Side-chain replacements in a minibinder against a GST N-terminal domain-containing protein

The target was a GST N-terminal domain-containing protein from Gammaproteobacteria.

Target sequence: MELKLVSFAICPFVQRSVILLREKQIDHEIEYIDLNDPPDWFLQLSPTGKVPLLLIDGATLFESSVILTFLDESFPPGFQPADTLRRARHRSWIEYGSTLLMAQHAMATASDEDTFIEKKHLLEEDIARLSEPLSEGLFANPDEFSLVDAAIAPLFMRLQHLADINQQAVVKIPDPVRHWSERLLQRAAVEQSVVTDFADRYRAFLVSNKSWLCVADGSGN

Starting binder sequence: SETREAADQFASLRRAYPDDFSNAFFMLQLSDSEEGENLRVAMFEALRSLKKGDRDEIARAYLNMQRQFTAYYESQDPAGREFLREFLEVLR

Computed backbone of the complex, before any changes:
């Protein structure tokens, strides 16, 4: 059975599913499309033009968290807790991770310093809220992989790329979250979840959108 | 004639400004605002209508996209508006 994911090359949401499939060692196809010139089948199948899509057995599935939980439940071994309440709590934090990805994007694409600083502080507050479930041991356990790990790793990767561009950390992260990030970024499934020239594409995208962080005065347009 | 003109204009703009359209689609994939979602849907519907070739649908979709872009532009802070200004003028 073939699995095909559809998205664009720097999409953090499709990356969640790629990480999961690589952790499960499941063969898959990913098609990166140009959202400005999408293939005819995408225009017919997508309800609103949102990516990622999963194509499987003639069906189309959308919403990254839905795709992620479907793949986990369909292909052993499972990375969700067996207890239904703990499983629901993991799914809540996966949705929270989606809001963190959007907040990171808003910060990274801020086109002036005041907006960037505001978005940075909001993101820092939102990241700090991860300390509570971490202190409970709800997820981010060093000897386990969970769907929350797959859902959040794209955030950590992009924060690392921003830190590389800035030549120092861009956001403050509590130590337990920082250690979690360091463990996830060392996983082969995370490292291999993006195109080989991801760093260049991400920087080019930010420059193209006049990101204050990435564009120096007089050189960034 | 207005319908044909709108359809030809939309196709021409996509070819003339491919990076602008691609960047807009990417930016809007991660938007959580009502205006951003409305614009993403409008842009997608305009692409869908163009591929179908129904000129009345293309004209309606393009005009709706212009309207949603204007609403999105007005919802942005001054820096965001400056970033979008050139693209808005192209759409008009």
């Amino acid at each position: 059975m073939e699995l095909k994911l559809v998205s664009f090359a720097i999409c953090p949401f499709v990356q969640r599913s790629v990480i999961l499939l690589r952790e499960k060692q499941i063969d898959h196809e990913i098609e990166y499309i140009d959202l400005n010139d999408p293939p005819d089948w995408f225009l017919q199948l997508s309800p609103t033009g949102k990516v990622p899509l999963l194509l499987i057995d003639g069906a189309t599935l959308f919403e990254s968290s839905v795709i992620l939980t479907f793949l986990d439940e369909s292909f052993p071994p499972g990375f969700q807790p067996a207890d239904t309440l703990r499983r629901a709590r993991h799914r809540s934090w996966i949705e929270y991770g989606s809001t963190l990805l959007m907040a990171q994007h808003a910060m990274a694409t801020a086109s002036d310093e005041d907006t960037f600083i505001e978005k940075k502080h909001l993101l820092e507050e939102d990241i700090a809220r991860l300390s509570e479930p971490l202190s409970e041991g709800l997820f981010a356990n060093p000897d386990e992989f969970s769907l929350v790990d797959a859902a959040i790793a794209p955030l950590f990767m992009r924060l690392q790329h921003l830190a590389d561009i800035n030549q120092q950390a861009v956001v403050k992260i509590p130590d337990p979250v920082r250690h979690w990030s360091e463990r996830l970024l060392q996983r082969a499934a995370v490292e291999q979840s993006v195109v080989t020239d991801f760093a260049d594409r991400y920087r080019a995208f930010l420059v193209s959108n006049k990101s204050w962080l990435c564009v120096a005065d007089g050189s960034g347009n | 004639s207005e319908t044909r003109e709108a359809a030809d204009q939309f196709a021409s703009l996509r070819r003339a400004y491919p990076d602008d359209f691609s960047n807009a689609f990417f930016m809007l994939q991660l938007s959580d605002s009502e205006e951003g979602e409305n614009l993403r849907v409008a842009m997608f519907e305009a692409l869908r209508s163009l591929k179908k070739g129904d000129r009345d649908e293309i004209a309606r979709a393009y005009l709706n996209m212009q309207r949603q872009f204007t609403a999105y532009y007005e919802s942005q802070d001054p820096a965001g508006r400056e970033f979008l200004r050139e693209f808005l003028e192209v759409l008009r």

All structures and binding effects described here were computed, not measured.

1. F25Y+L47M in the binder, when compared with the starting sequence, produced equivalent predicted binding. On helix 2, F25 had rested against target L35 and N36. Tyrosine kept the leucine contact and formed a hydrogen bond to the backbone of target G49. On helix 3, residue 47 moved from target N36 and P38 to target L35. Neighbouring binder residues both gained and lost contacts, suggesting an even exchange. The starting design remained the parent sequence.

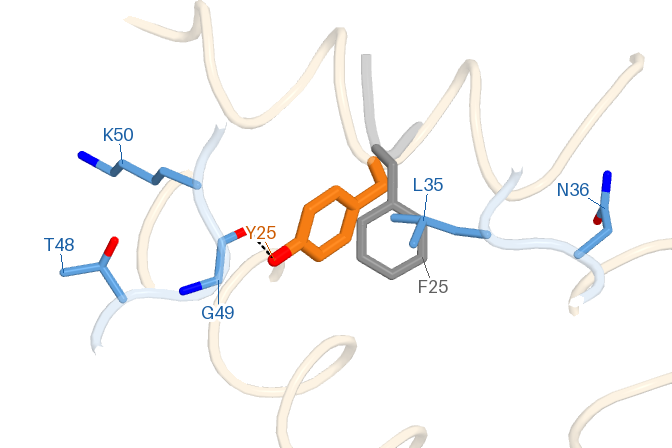
F25Y beside target L35, N36 and G49, with the old side chain in gray, the new one in orange and target residues in blue. In every panel, a dashed line is a polar contact in that particular model; the description keeps to bonds found in a majority of the models.

2. On this prediction, R14M+F26Y made binding far weaker. R14, on helix 1, had formed a salt bridge with target D37 and a hydrogen bond to the backbone of target N36. F26, on helix 2, had lain against target F8, I10 and F205. The design could not be placed reliably on the target, so its new contacts were unknown. Methionine cannot replace the polar interactions of arginine, and a tyrosine hydroxyl may be costly in a nonpolar patch, so either replacement could have been responsible. Neither was kept.

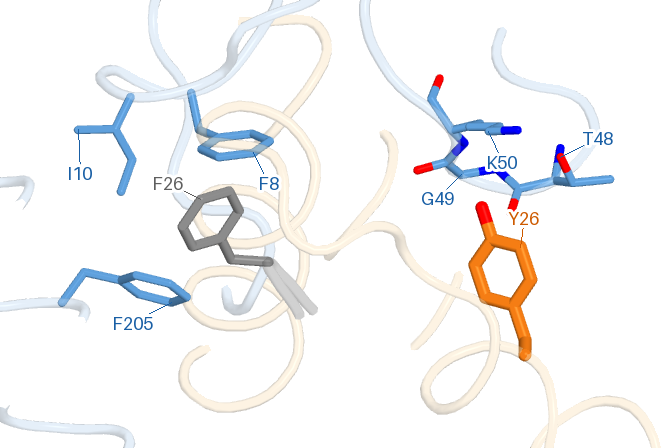
F26Y, laid onto the earlier design's pose, near target F8, I10 and F205.

3. For F26I+E82V, predicted binding improved relative to the parent sequence. The smaller, branched isoleucine still met target F8 and F205 but no longer reached target I10. On helix 5, E82 had made no stable contact, and valine only grazed target S111. Binder F83 lost its contact with target N209. These contacts did not explain the gain, and neither replacement could be credited alone. Both were carried forward into the new parent sequence.

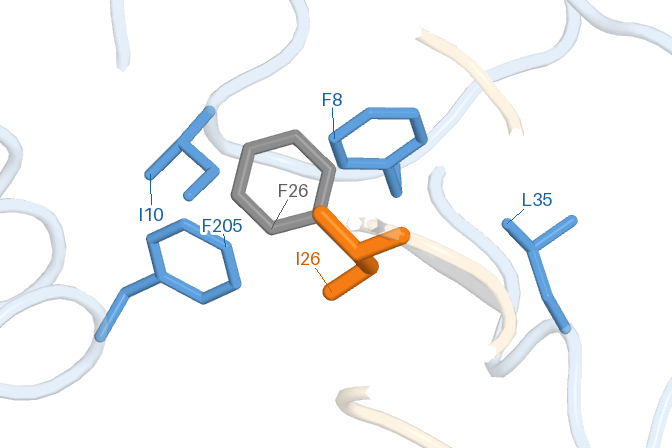
F26I among target F8, I10, L35 and F205.

4. Q29F+R40Q pushed predicted binding downward. Q29, on helix 2, had fitted against target F8, L35, K50 and V51 while hydrogen bonding to the backbone of target G49 and V51. Phenylalanine reached target C11 and F13 but could form neither bond. R40, on helix 3, had bonded to the backbone of target T48 and lain along target K50, whereas glutamine found no lasting partner. The added nonpolar contact apparently did not compensate for the lost polar attachment to this target loop. The design was discarded.

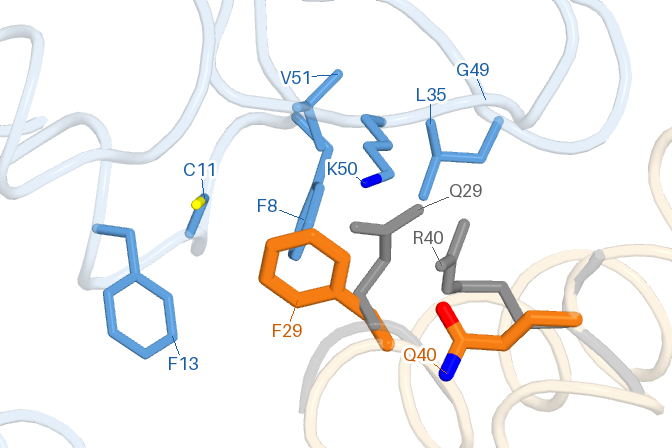
Q29F+R40Q with target F8, C11, F13, G49, K50 and V51.

5. Grafting L30V+S31Y onto the parent sequence loosened its modelled grip on the target. L30, at the end of helix 2, had sat against target P12, F13 and H105. The shorter valine lost the proline and met target M102 instead. In the following binder loop, S31 had only brushed target M102, while tyrosine lay against target H105 and A106. Binder S22 lost its hydrogen bond to target D34, and binder F25 and L47 lost contact with target N36. The altered shape may have shifted the seating of the binder. The parent sequence was retained.

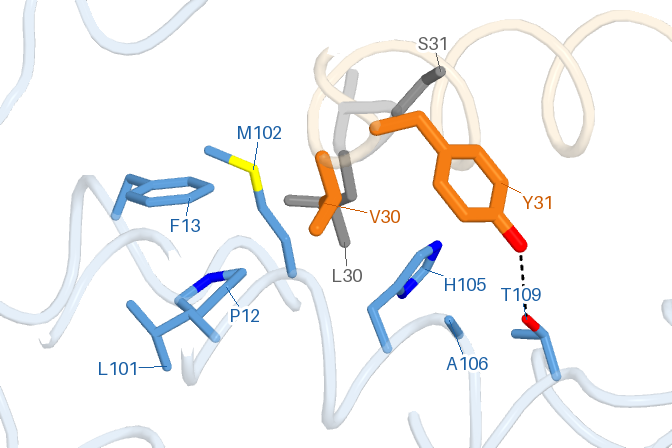
L30V+S31Y near target P12, F13, M102, H105 and A106.

6. Q29M+R40K in the binder was expected to lower affinity for the target sharply. Methionine stayed against target F8 and V51 but lacked the backbone hydrogen bonds of Q29. Lysine preserved the charge of R40 yet held neither target T48 nor K50, suggesting that positive charge alone was insufficient there. As in design 4, weaker predicted binding accompanied the loss of hydrogen bonds to this target loop, although the two positions again changed together. Neither replacement was kept.

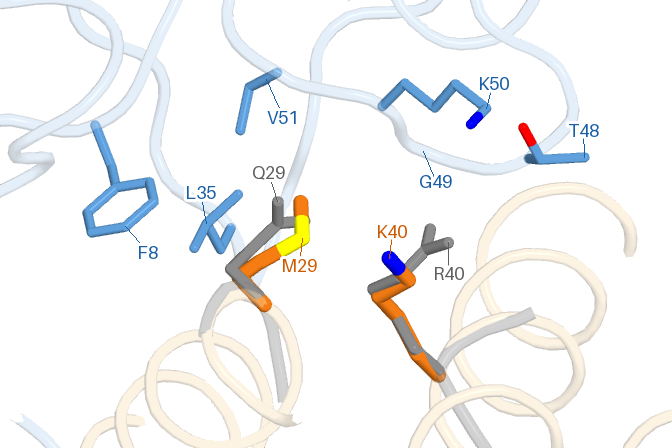
Q29M+R40K beside target F8, T48, G49, K50 and V51.

7. S22R+E37D, when compared with the parent sequence, produced about the same predicted binding. On helix 2, the hydrogen bond from S22 to target D34 gave way to an arginine salt bridge with the same residue. Binder residue 37, on helix 3, made no persistent contact as either acid. Charged groups pay to shed water when they pair, which may explain why the salt bridge brought no evident advantage. The parent sequence was unchanged.

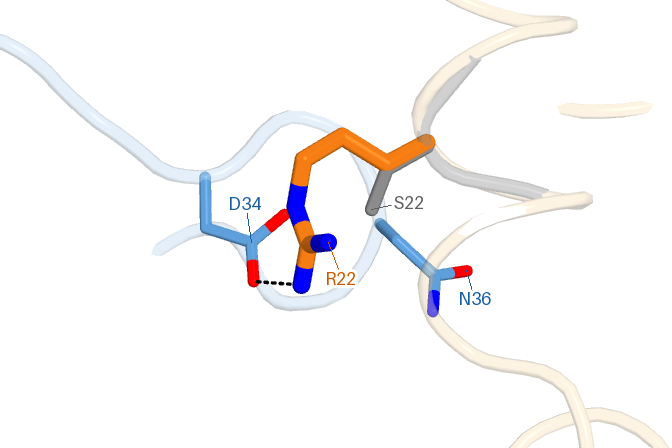
S22R next to target D34 and N36.

8. On this prediction, F25M+E86Q made binding essentially no different. Methionine at position 25 kept the contact with target L35 and gave up target N36. On helix 5, glutamine removed the salt bridge between E86 and target K210. That bridge appeared dispensable, and, together with design 1, the result suggested that several large side chains could cover target L35. The replacements were not carried forward.

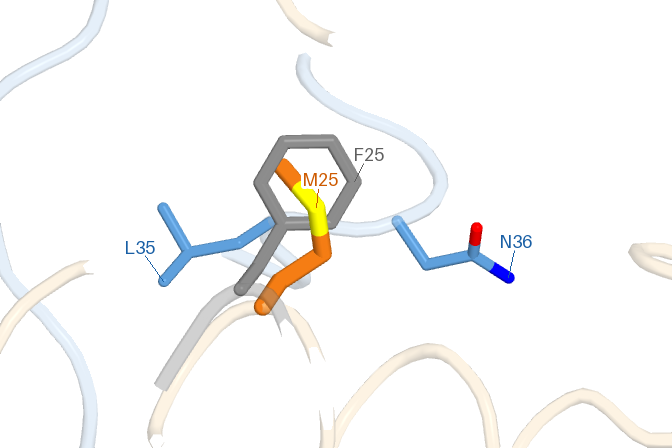
F25M next to target L35 and N36.

9. For E45D+A79V, predicted binding weakened relative to the parent sequence. E45, on helix 3, had made marginal contact with target P47, which the shorter aspartate did not maintain. A79, on helix 5, had rested against target T115, but valine made no stable contact despite being larger. A branched side chain may have hindered close approach there, although a contribution from E45D could not be excluded. The design was set aside.

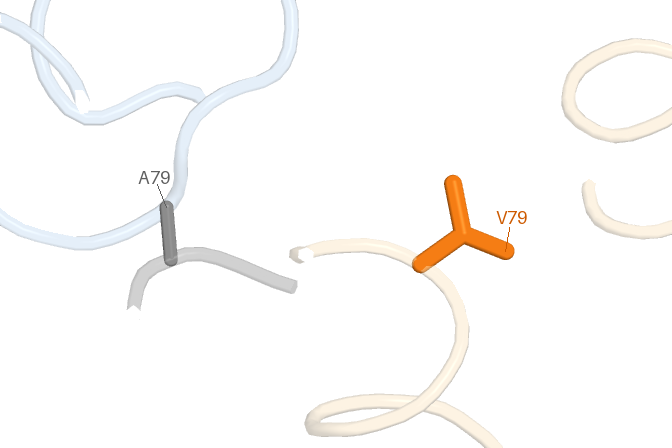
A79V, with the old binder laid onto the new pose and no target residue close enough to be drawn.

10. F21Y+A79Q pushed computed binding downward. Residue 21, on helix 2, lay against target N36 with or without the hydroxyl. Glutamine at position 79 exchanged the alanine's contact with target T115 for glancing contacts with target S111, D112 and T115. Together with design 9, this suggested that larger side chains fitted poorly at position 79, though neither design isolated the effect. The parent sequence was retained.

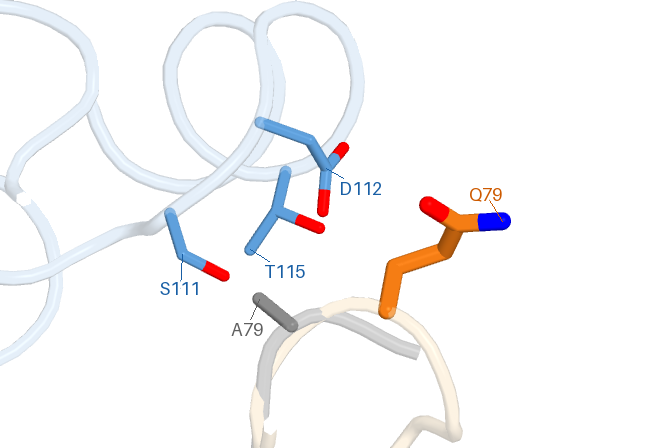
A79Q near target S111, D112 and T115.

11. Grafting A79S+R85D onto the parent sequence improved its modelled grip on the target. Serine preserved the contact with target T115 and added hydrogen bonds to the backbone and side chain of target S111. Residue 85, also on helix 5, had no stable target contact before or after. Elsewhere, binder L30 gained target F8, while Q29 lost target L35 and its bond to target G49. A small hydroxyl side chain plausibly suited this polar site, but the charge reversal at position 85 may also have contributed. Both replacements entered the parent sequence.

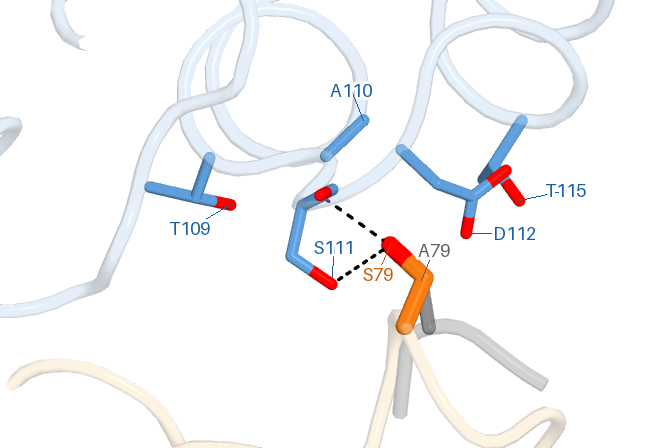
A79S beside target T109, A110, S111, D112 and T115.

12. I26L+V82T in the binder was expected to lower affinity for the target. Leucine met target F8 and F205, as isoleucine had. Threonine turned the marginal contacts of V82 into closer contact and a hydrogen bond with target S111. Binder Q29 regained its bond to target G49, but L30 lost target F8, and R40 came close to the like charge of target K50. These indirect shifts may have outweighed the added bonds, though the contacts gave no clear explanation. The design was discarded.

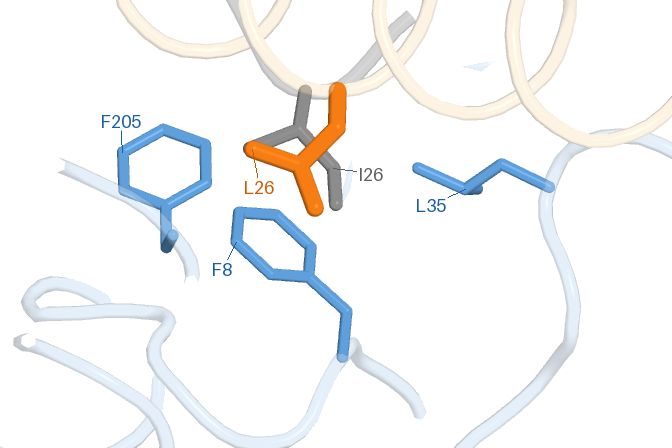
I26L among target F8, L35 and F205.

13. N23S+L30M, when compared with the parent sequence, produced much looser predicted binding. On helix 2, the hydrogen bond from residue 23 moved from target N209 to S208. Methionine at position 30 kept target P12, F13 and H105 but exchanged target F8 for M102. Between the replacements, binder M27 lost target H105, T109 and F205. Disturbed packing along this face of the helix was a likely cause, and either replacement could have triggered it. Neither was kept.

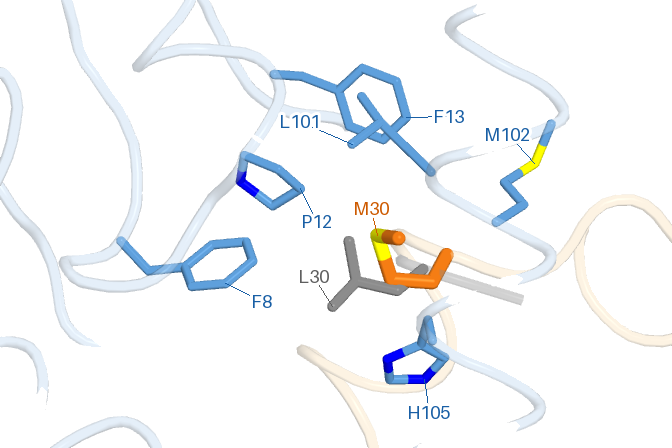
L30M among target F8, P12, F13, M102 and H105.

14. On this prediction, L30S+R48T made binding far weaker. Serine at position 30 retained only target H105, giving up the nonpolar surface of target F8, P12 and F13. On helix 3, R48 had hydrogen bonded to the backbone of target L43, S46 and P47, whereas threonine merely rested against the leucine. Binder S22 and N23 also lost their bonds to target D34 and N209, respectively. A small polar residue probably could not fill the site of L30, although this design alone did not separate the two replacements. The parent sequence was retained.

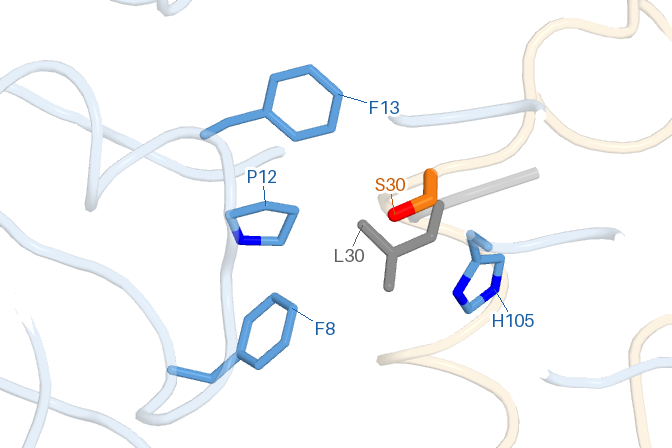
L30S with target F8, P12, F13 and H105.

15. For R48A+F83W, predicted binding was about unchanged relative to the parent sequence. Alanine removed the backbone hydrogen bonds of R48 and only grazed target L43. Residue 83, on helix 5, remained at the fringe of target N209. Binder S79 lost its contacts with target S111 and T115, while K51 gained a salt bridge with target D37 and V82 settled against target S111. The R48 bonds thus appeared dispensable or replaceable, pointing to L30S as the likelier cause of the loss in design 14. The replacements were not adopted.

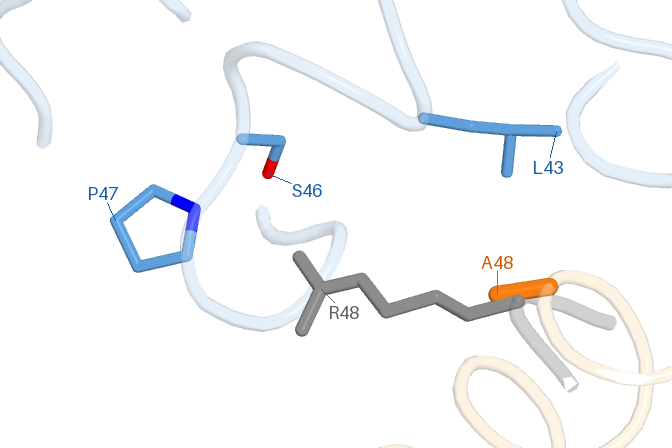
R48A near target L43, S46 and P47.

Design 11 was the best overall. It carried F26I+A79S+E82V+R85D, its interface was modelled with confidence, and its predicted binding was far better than that of the starting sequence.

Final binder sequence: SETREAADQFASLRRAYPDDFSNAFIMLQLSDSEEGENLRVAMFEALRSLKKGDRDEIARAYLNMQRQFTAYYESQDPSGRVFLDEFLEVLR

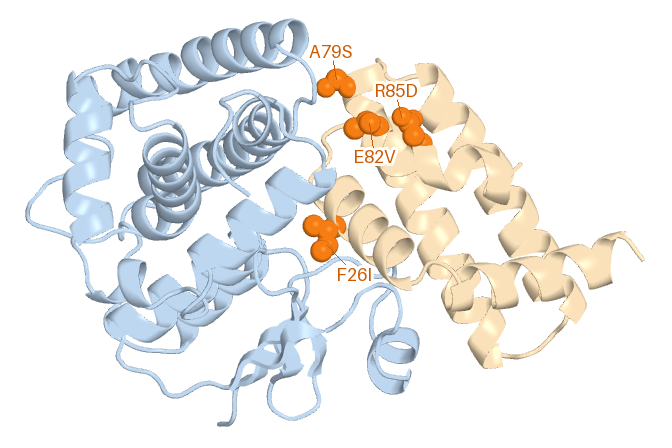
The whole final complex, with the target in pale blue, the binder in pale orange and the side chains of F26I+A79S+E82V+R85D as orange spheres.

The predictions favored a nonpolar face on binder helix 2, flanked by hydrogen bonds to target loops. Because replacements came in pairs, preferences at single positions remained inferences. The favored face had isoleucine at 26 against target F8 and F205, methionine at 27 against target H105, T109 and F205, and leucine at 30 against target F8, P12, F13 and H105. Binder Q29 and R40 bonded to the backbone of target V51 and T48, while F44, which was never varied, covered target F42, L43, T48 and G49. Position 79 favored a small side chain, with serine able to bond to target S111, although design 15 lost those bonds without a net penalty.

Binder positions 22, 25, 47, 48, 83 and 86 each tolerated a replacement without evident benefit. The predictions disfavored designs that put valine, methionine or serine at 30, replaced Q29 and R40 together, placed valine or glutamine at 79, or carried R14M+F26Y or I26L+V82T. Overall, they favored preserving the fit of helix 2 and its neighbouring backbone hydrogen bonds over adding bulk or extra contacts.